Researcher: The target is bacterial elongation factor P: MALANDLRKGMAIRYNKHPAIILEVQHRTPGNLRAFVQALIRYISTGKSAEVRFSSTEKVELVEITRQILEFSYTDYHGYHFLEPKTYETVSLQEDLVVSIKEYLTENLLVTVLKIEGSPVQIELPSSVNLKVIESPEGVRGDSTNNVLKPATLETGKVVHVPLFIKEGQAVKIDTRTGAYLGRAD

The starting antibody Fv is: VH: QVQLEQSGAEVKKPGSSVKVSCKASGPTDTKYYLSWVRQAPGQGLEWMGRIFIYTGATNYAQKFQGRVTFTADKSTATSYMELRSLKSEDTAVYYCARALGINSPGILEVWGLGTTVTVSS VL: DIVMTQSPLSLPVIPGEPASISCRSSQSLVNRQGLNYLDWYLQKPGQSPQLLIYLASKRASGVPDRFSGSGSGTDFTLTISRVEAEDVGVYYCLQQYNKFQLTFGGGTKLEIK

In silico complex, binder last:
């Protein structure tokens, strides 16, 4: 437990029984009113942000948050298996942590696992990943724009839209937040 | 548990085409890879290629490029392999096989019972 | 294409004795993490192939522990510690190192003397 007055950007708290990360903190001292702390928090489970207000003397539950960098290795009947890059120790994660990002997972991809009180709760991808195109139709060019896009299926099964000049077998760079094509990878 | 049900045996003449079906039954989604593998009489297994059911994206073995087409109908959970310009050496049992996962497209976990195609004049 | 060579072509065995089957690839199947992209399948008489071993050494679901895989790089071995009558059939290795051009070995027929 900590006083709200001691909260800082980057701390993790439990708010309404849910873990959240403090993105911004402002200490307010209005004229004839009691001081308060206004914080912008992001719920870890949903990624949604909220502005919350605390009395400066209000007690707030802090949570321990750690990050572990892992390298993707393989998947099988028992889950998704990663290696710690320095020790080569295997870290296995359950499908429910991976389901939203598994279409970006390729051999040797480095990810960051967010842990709360030692338990994995979220996987953070790099901002971009490189994936090979396994199928894309031949491009059809229109007259009206330079940037006509076509669908392409990548090696992980993900579908993205790419420029017409991208061919099967080429590696492309993909934005992991939007799914958008960022350019050739080779 | 997923099962793969294949269409019945076919007898074809040289120069014609054949279309073999593979229907998935049991609990399954559409985000999986299906491979096609053939086996000529007395011979080994030969990988023909695969299809990602969700998008219809295909990857054909080089030997079959231009002669084979894989398709999928998600509404009926049925996939198809069509081999054109048949020759006697295309006489074989044709298997469909489902991959273990989308990150494991080459590990062939579930197999159909096979479809015998005989090409004779 | 990656060429897969199996030996022996035929392997007669007495029940209860061990058996070993070799698979050699024309190029290395190991990645930077030490994973070997080599799988083993068994086709029993009159049946479809079934997965036995994946990633060189990992047993598929339901496969008895008398089956084991070993090897790395270009040389791989499937070992059956004590052959049972139900183990007869043709064993195939499959390389999936080239994710776009998978190739099987020629097969090894295991039979009871």
């Amino acid at each position: 437990m900590a006083l709200a007055n001691d909260l800082r950007k980057g701390m993790a708290i439990r708010y309404n029984k849910h873990p959240a990360i403090i993105l911004e903190v402002q200490h307010r001292t209005p004229g004839n009113l009691r001081a308060f702390v206004q914080a912008l928090i992001r719920y870890i489970s949903t990624g949604k942000s909220a502005e919350v207000r605390f009395s400066s003397t209000e007690k707030v539950e802090l949570v321990e948050i750690t990050r572990q960098i892992l390298e993707f290795s393989y998947t099988d009947y028992h889950g998704y298996h990663f290696l710690e890059p320095k020790t080569y120790e295997t870290v296995s994660l359950q499908e429910d942590l991976v389901v939203s990002i598994k279409e970006y997972l390729t051999e040797n991809l480095l990810v960051t696992v967010l842990k709360i009180e030692g338990s994995p709760v979220q996987i953070e991808l790099p901002s971009s990943v490189n994936l090979k195109v396994i199928e894309s139709p031949e491009g059809v060019r229109g007259d009206s724009t330079n940037n006509v896009l076509k669908p392409a299926t990548l090696e992980t099964g993900k579908v993205v839209h790419v420029p017409l000049f991208i061919k099967e077998g080429q590696a492309v760079k993909i934005d992991t937040r939007t799914g958008a094509y960022l350019g050739r990878a080779d | 548990q997923v099962q793969l049900e294949q269409s019945g045996a076919e007898v074809k003449k040289p120069g014609s085409s054949v279309k073999v079906s593979c229907k998935a039954s049991g609990p399954t989604d559409t985000k999986y890879y299906l491979s096609w593998v053939r086996q000529a009489p007395g011979q080994g297994l030969e990988w023909m290629g695969r299809i990602f059911i969700y998008t219809g994206a295909t990857n054909y073995a080089q030997k079959f490029q231009g002669r084979v087409t894989f398709t999928a109908d998600k509404s009926t959970a049925t996939s198809y392999m069509e081999l054109r310009s048949l020759k006697s050496e295309d006489t074989a049992v044709y298997y469909c096989a489902r991959a273990l996962g989308i990150n494991s497209p080459g590990i062939l976990e579930v197999w159909g019972l096979g479809t015998t195609v005989t090409v004779s004049s | 294409d990656i060429v897969m060579t199996q030996s022996p072509l035929s392997l007669p065995v007495i029940p209860g004795e061990p058996a070993s089957i070799s698979c050699r690839s024309s190029q290395s199947l190991v990645n930077r993490q030490g994973l070997n992209y080599l799988d083993w399948y068994l086709q029993k008489p009159g049946q479809s192939p079934q997965l036995l071993i994946y990633l060189a050494s990992k047993r598929a679901s339901g496969v008895p522990d008398r089956f084991s895989g070993s090897g790395s790089g270009t040389d791989f071995t499937l070992t059956i510690s004590r052959v049972e009558a139900e183990d007869v059939g043709v064993y195939y290795c499959l390389q999936q190192y080239n994710k776009f051009q998978l190739t099987f070995g020629g097969g090894t027929k295991l039979e009871i003397k």

Modeller: All structures and outcomes here are computed predictions about the interface, not measurements.

Researcher: Numbering each chain sequentially, with H: and L: for the heavy and light chains and no prefix for the target, what does L:Y54F+L:L55A do?

Modeller: L:Y54 hydrogen-bonds to D76 and lies against D76 and Y77, while L:L55 touches Y74. The variant ranks far lower than the start. No reliable pose emerges, so lost grip around Y74 and D76 is only a possible cause.

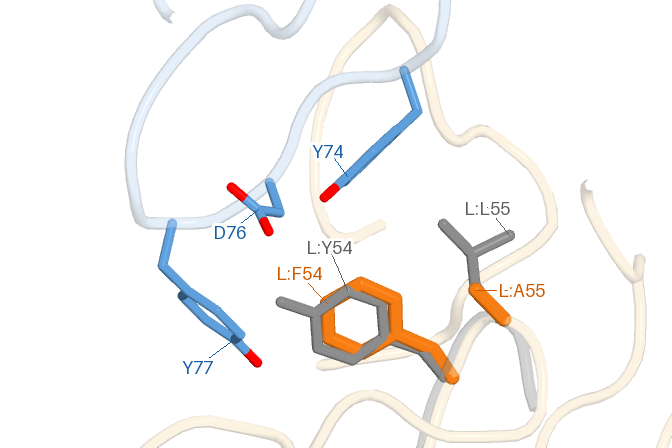
L:Y54F+L:L55A is laid onto the earlier pose near Y74, D76 and Y77, with old side chains gray, new ones orange and target residues blue. Throughout, dashed lines are the polar contacts of just the one model drawn; the discussion ignores those that don't recur across predictions.

Researcher: What about H:T55S+H:N103G?

Modeller: H:T55 hydrogen-bonds to T153 and touches V159; H:N103 meets T75 and bonds to the L105 backbone. The pair is predicted to be strongly deleterious. Serine keeps only packing against T153, and glycine just grazes F72 and T75, suggesting that the lost hydrogen bonding matters.

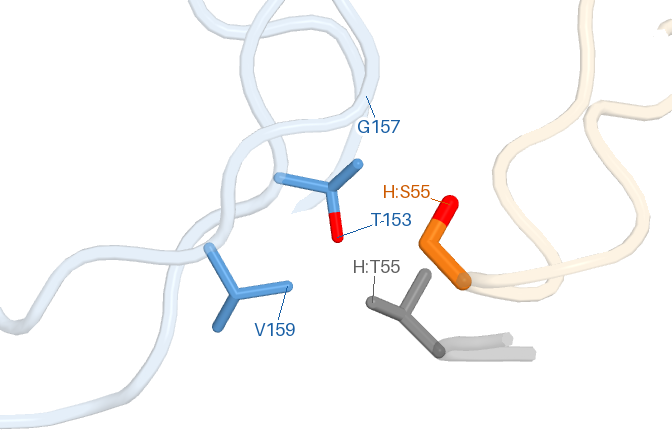
H:T55S is shown with T153, G157 and V159.

Researcher: And L:Q33H+L:Y37M?

Modeller: In CDR-L1, L:Q33 hydrogen-bonds to E71, S73, N108 and the F72 backbone, and L:Y37 brushes E107. This ranks lower. Histidine trades the N108 bond for the E107 backbone, methionine makes no steady contact, and L:N31 stops packing against E107, so the loop may fit less well.

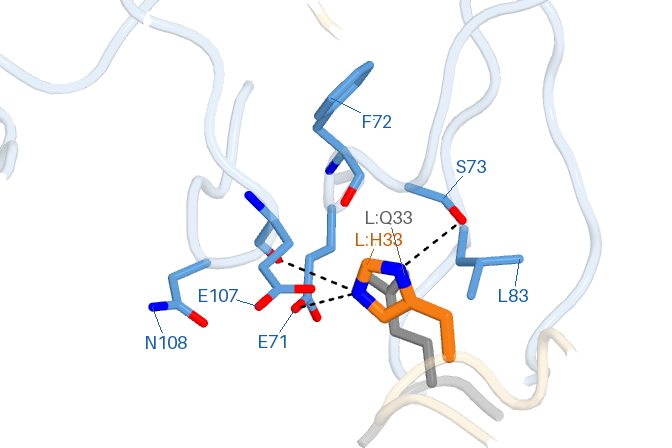
L:Q33H appears among E71, F72, S73, L83, E107 and N108.

Researcher: How does H:G56N+L:Y37P fare?

Modeller: H:G56 only skims E135, as L:Y37 does E107. The variant ranks much lower and has no dependable pose. Removing glycine or adding proline could distort a loop, even where direct contact is slight.

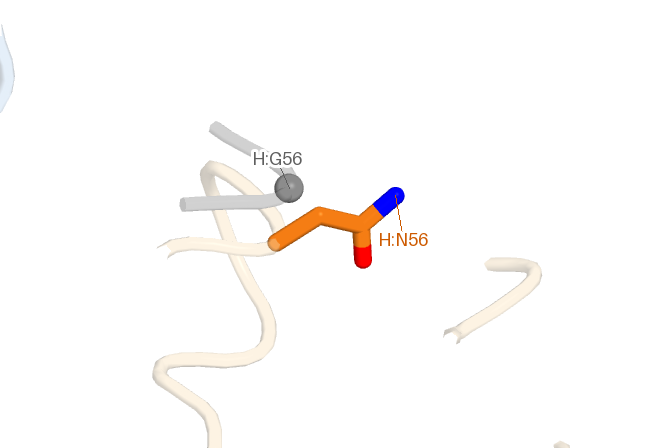
H:G56N is shown with no target residue close enough to draw.

Researcher: What happens with H:T55K+H:L100S?

Modeller: H:T55 bonds to T153, and H:L100 in CDR-H3 rests against D76 and Y77. The predicted effect is strongly deleterious, and the pose is uncertain. Lysine may be too long for its site, or serine too small to cover Y77.

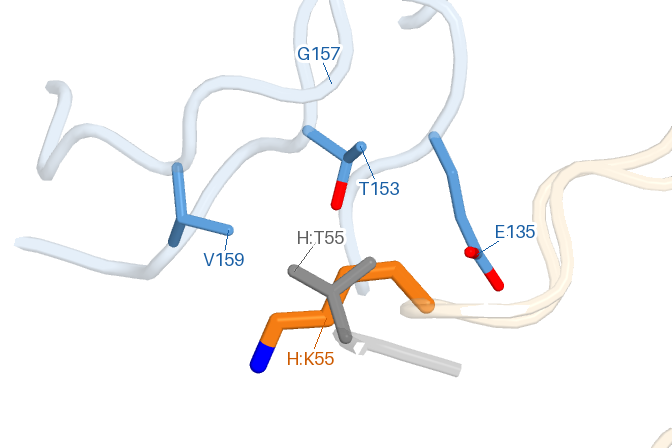
H:T55K is drawn beside E135, T153, G157 and V159.

Researcher: And L:R32Y+L:Q33W?

Modeller: L:R32 grazes N108, next to the polar network of L:Q33. This variant ranks far lower. It cannot be placed confidently, perhaps because bulky rings do not fit where glutamine bonds to E71, S73 and N108.

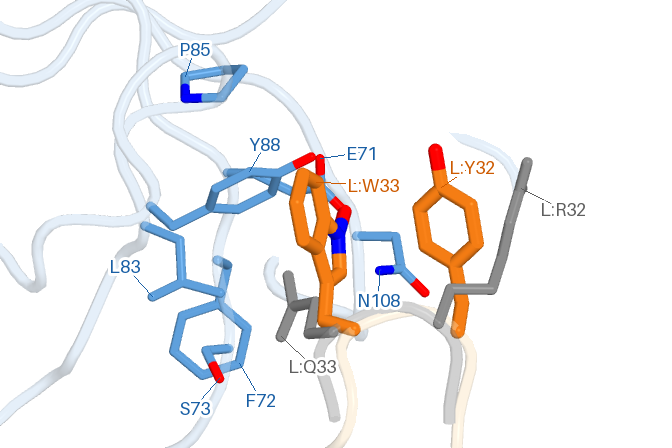
L:R32Y+L:Q33W is shown near E71, F72, S73, L83 and N108.

Researcher: What does L:Y37F+L:S61F do?

Modeller: L:Y37 brushes E107, and L:S61 in CDR-L2 touches Y77. The pair is predicted to be beneficial and becomes the best design so far. Each phenylalanine keeps its predecessor's partner, though H:T58 loses its backbone bond to E135. A ring plausibly covers Y77 better than serine does, but neither replacement is tested alone.

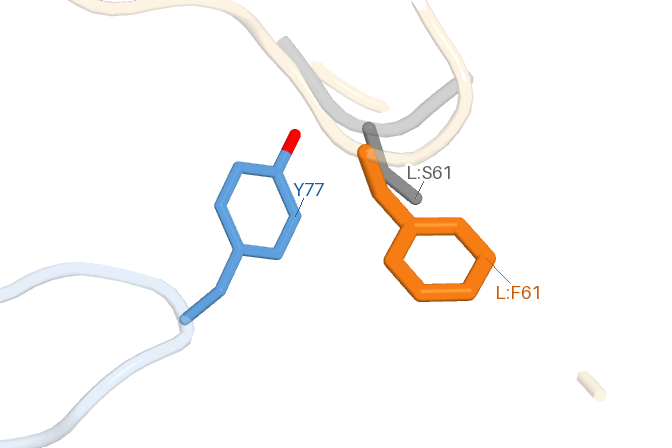
L:S61F is shown beside Y77.

Researcher: On that background, what about H:T55S+L:Y54I?

Modeller: H:T55 bonds to T153; L:Y54 bonds to D76 and contacts Y77. The prediction is roughly neutral, so neither is kept. Serine retains the T153 bond, isoleucine hardly reaches D76, and H:N103 gains a bond to Y80. Both old residues seem replaceable here, which casts suspicion on L:L55A and H:N103G earlier.

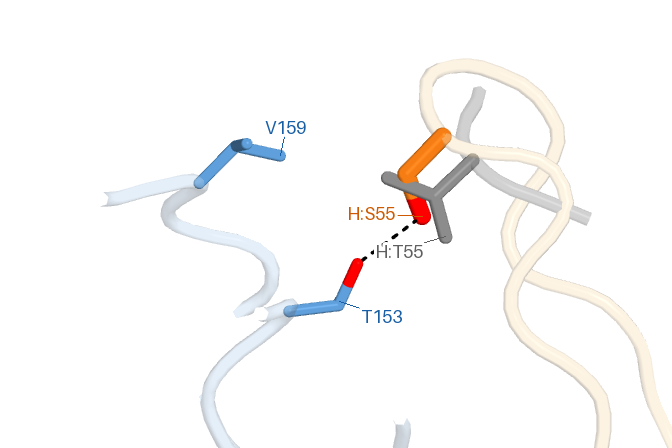
H:T55S appears with T153 and V159.

Researcher: How about L:Q33M+L:A60H?

Modeller: L:Q33 holds its network around S73, and L:A60 sits against Y77. The variant ranks much lower. Methionine packs without hydrogen bonding, and histidine scarcely meets Y77. Although the L:F61 backbone gains a bond to Y77, H:L100, H:E109 and L:Y54 stop packing against it, suggesting that both patches suffer.

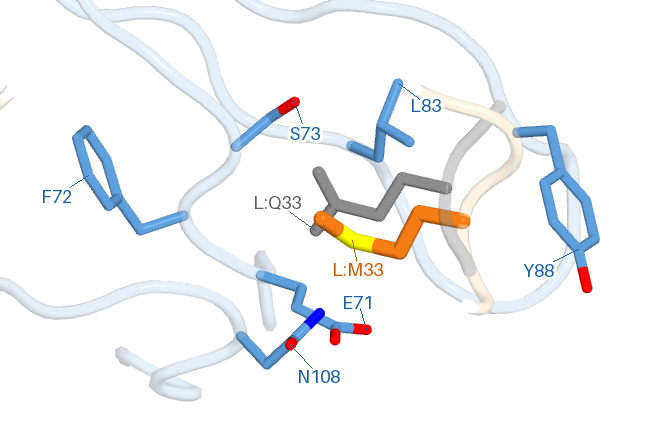
L:Q33M is drawn with E71, F72, S73, L83, Y88 and N108.

Researcher: And H:F52S+H:I102R?

Modeller: H:F52 covers G157, while H:I102 lies against K102 and E103. This is predicted to be strongly deleterious. Serine loses steady contact, and arginine forms a salt bridge with E103 but approaches the positive K102. Bonds to the E155 and K102 backbones also disappear. Lost packing and charge repulsion may outweigh the new bridge.

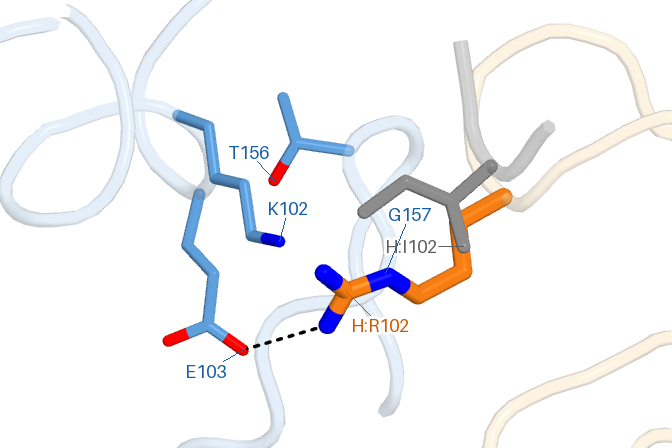
H:I102R is shown near K102, E103, T156 and G157.

Researcher: What comes of H:Y33F+H:E109D?

Modeller: H:Y33 in CDR-H1 hydrogen-bonds to the E155 backbone, and H:E109 in CDR-H3 touches Y77. The variant ranks higher, and both replacements carry forward. Phenylalanine exchanges that bond for packing against I134 and T156, while aspartate adds a bond to Y77. H:T58 gains bonding to E135 as H:A57 loses it, and L:Q33 loses its E71 bond. The nonpolar ring may suit I134, and the shorter acid may align better with Y77, though their contributions cannot be separated.

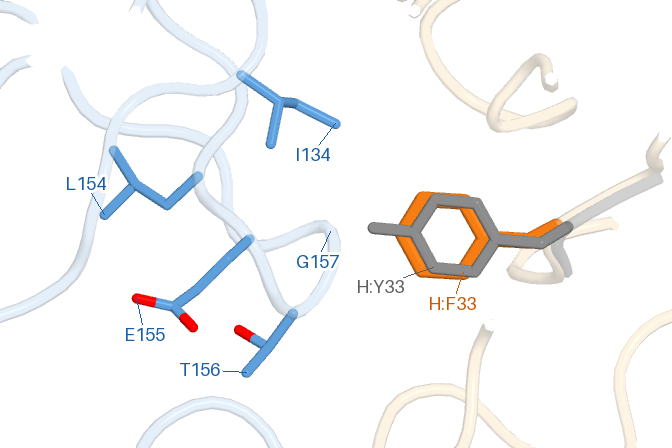
H:Y33F appears with I134, L154, E155, T156 and G157.

Researcher: From there, what does H:N103W+L:L35I do?

Modeller: H:N103 now touches F72 and bonds to the K102 and L105 backbones; L:L35 meets Y74. The pair ranks far lower. Isoleucine still meets Y74, and tryptophan packs broadly, reaching T75 and Y80, but without those bonds. H:F33 also leaves T156 and H:T58 loses its bonding to E135, so added bulk may displace the heavy chain.

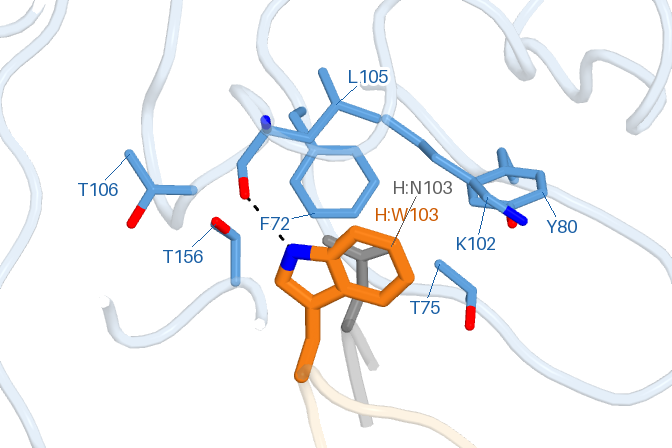
H:N103W is shown among F72, T75, Y80, K102 and L105.

Researcher: And H:F33K+L:Y54G?

Modeller: H:F33 rests against I134 and T156, and L:Y54 against D76 and Y77. The prediction is strongly deleterious, with no trustworthy pose. A charge beside I134 could be costly, and glycine may leave a cavity that isoleucine does not.

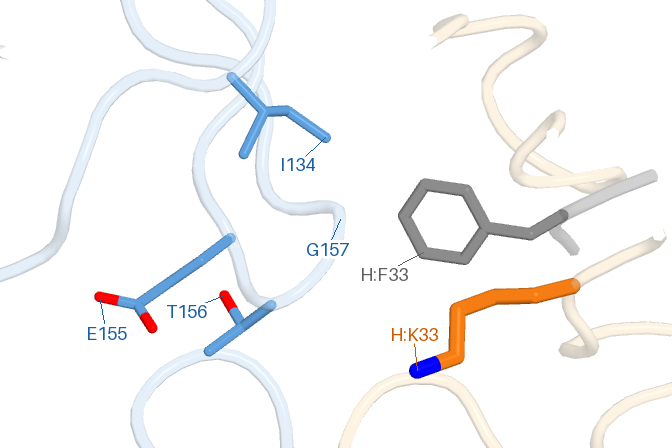
H:F33K is drawn near I134, E155, T156 and G157.

Researcher: What about H:L100S+L:L35E?

Modeller: H:L100 contacts D76 and Y77, and L:L35 contacts Y74. This ranks far below the best design so far. Its placement is unresolved, but polar side chains probably cover these target tyrosines less well than leucines do.

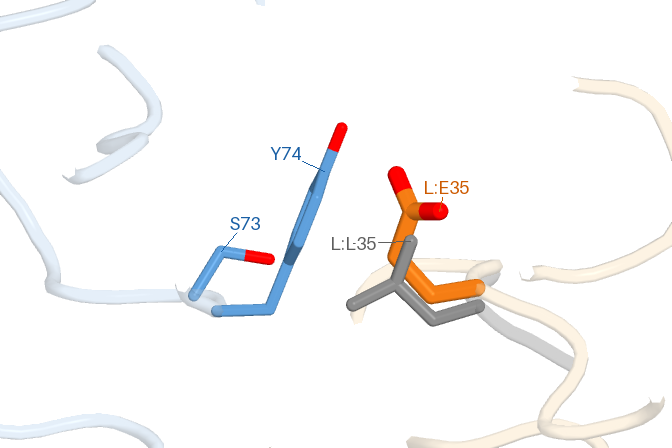
L:L35E is shown beside S73 and Y74.

Researcher: How does H:F52S+L:K58M compare?

Modeller: H:F52 covers G157, and L:K58 both packs against and hydrogen-bonds to Y74. The variant ranks much lower. Serine makes no stable contact, and methionine only skims Y74. The H:K31 salt bridge to E103 and the H:F33 packing vanish too. Both variants containing H:F52S disturb H:33, hinting that the H:F52 ring supports it.

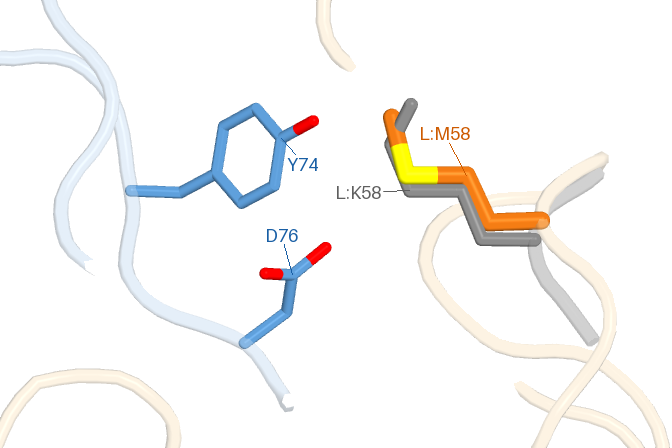
L:K58M appears with Y74 and D76.

Researcher: And H:T58N+L:F61L?

Modeller: H:T58 bonds to E135 through backbone and side chain, while L:F61 lies against Y77. The pair is predicted to be about neutral and is not retained. Asparagine keeps the side-chain bond and leucine still meets Y77, so hydrophobic bulk may suffice there without a ring.

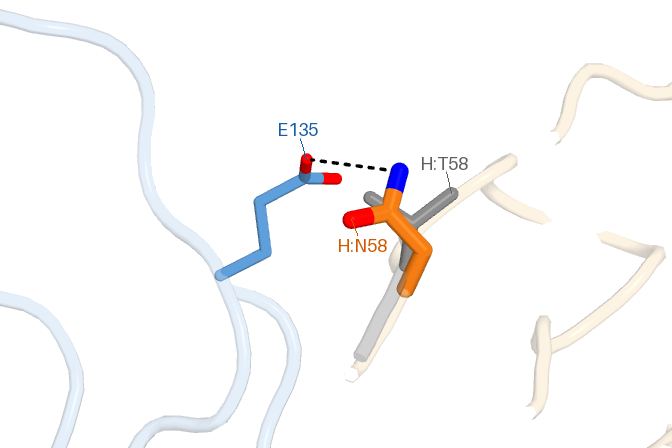
H:T58N is shown beside E135.

Researcher: What does H:N103Y+H:D109V do?

Modeller: H:N103 bonds to the K102 and L105 backbones, and H:D109 to Y77. The predicted effect is strongly deleterious. Tyrosine bonds to the K102 and E103 backbones instead, and valine hardly reaches Y77. As with tryptophan, H:F33 leaves T156 and H:T58 loses its bonding to E135, again suggesting crowding, possibly compounded by the lost Y77 bond.

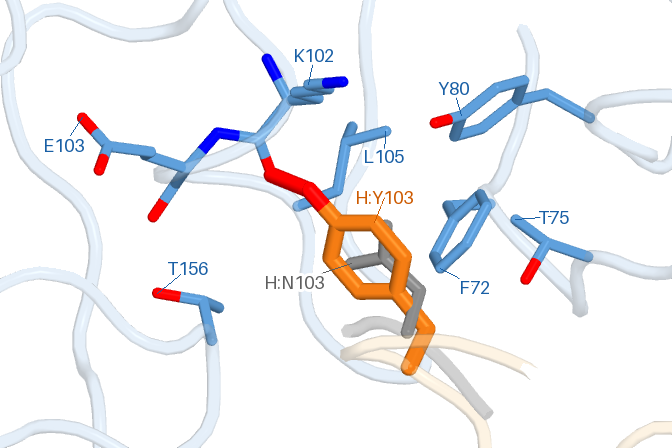
H:N103Y is drawn among F72, T75, Y80, K102, E103, L105 and T156.

Researcher: Which design is best overall?

Modeller: The one carrying H:Y33F+H:E109D+L:Y37F+L:S61F ranks far higher than the start and has a confidently predicted interface: VH: QVQLEQSGAEVKKPGSSVKVSCKASGPTDTKYFLSWVRQAPGQGLEWMGRIFIYTGATNYAQKFQGRVTFTADKSTATSYMELRSLKSEDTAVYYCARALGINSPGILDVWGLGTTVTVSS VL: DIVMTQSPLSLPVIPGEPASISCRSSQSLVNRQGLNFLDWYLQKPGQSPQLLIYLASKRAFGVPDRFSGSGSGTDFTLTISRVEAEDVGVYYCLQQYNKFQLTFGGGTKLEIK

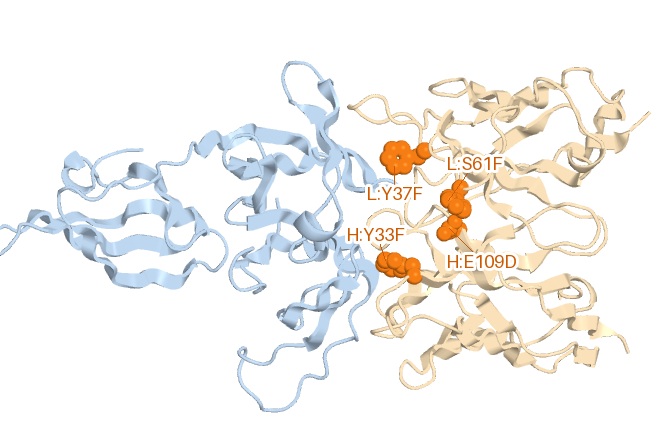
The whole final complex shows the target in pale blue, the binder in pale orange and side chains that differ from the start as orange spheres.

Researcher: What does this target want from a binder?

Modeller: Replacements come in pairs here, so individual preferences are inferred. The predictions favor surrounding Y77 with hydrophobic side chains at H:100 and L:61, a small one at L:60 and a hydrogen-bonding aspartate at H:109. They favor covering Y74 with L:L35, L:L55 and L:K58, and placing phenylalanines at H:33 and H:52 against I134, T156 and G157.

Polar contacts come from the amides of L:Q33, at S73 and N108, and H:N103, at the K102 and L105 backbones, along with small polar residues at H:55 and H:58 facing T153 and E135. The predictions disfavor swapping those amides for rings or for residues lacking side-chain hydrogen bonds, making the packing positions tiny or polar, putting positive charge beside K102, and introducing proline at L:37.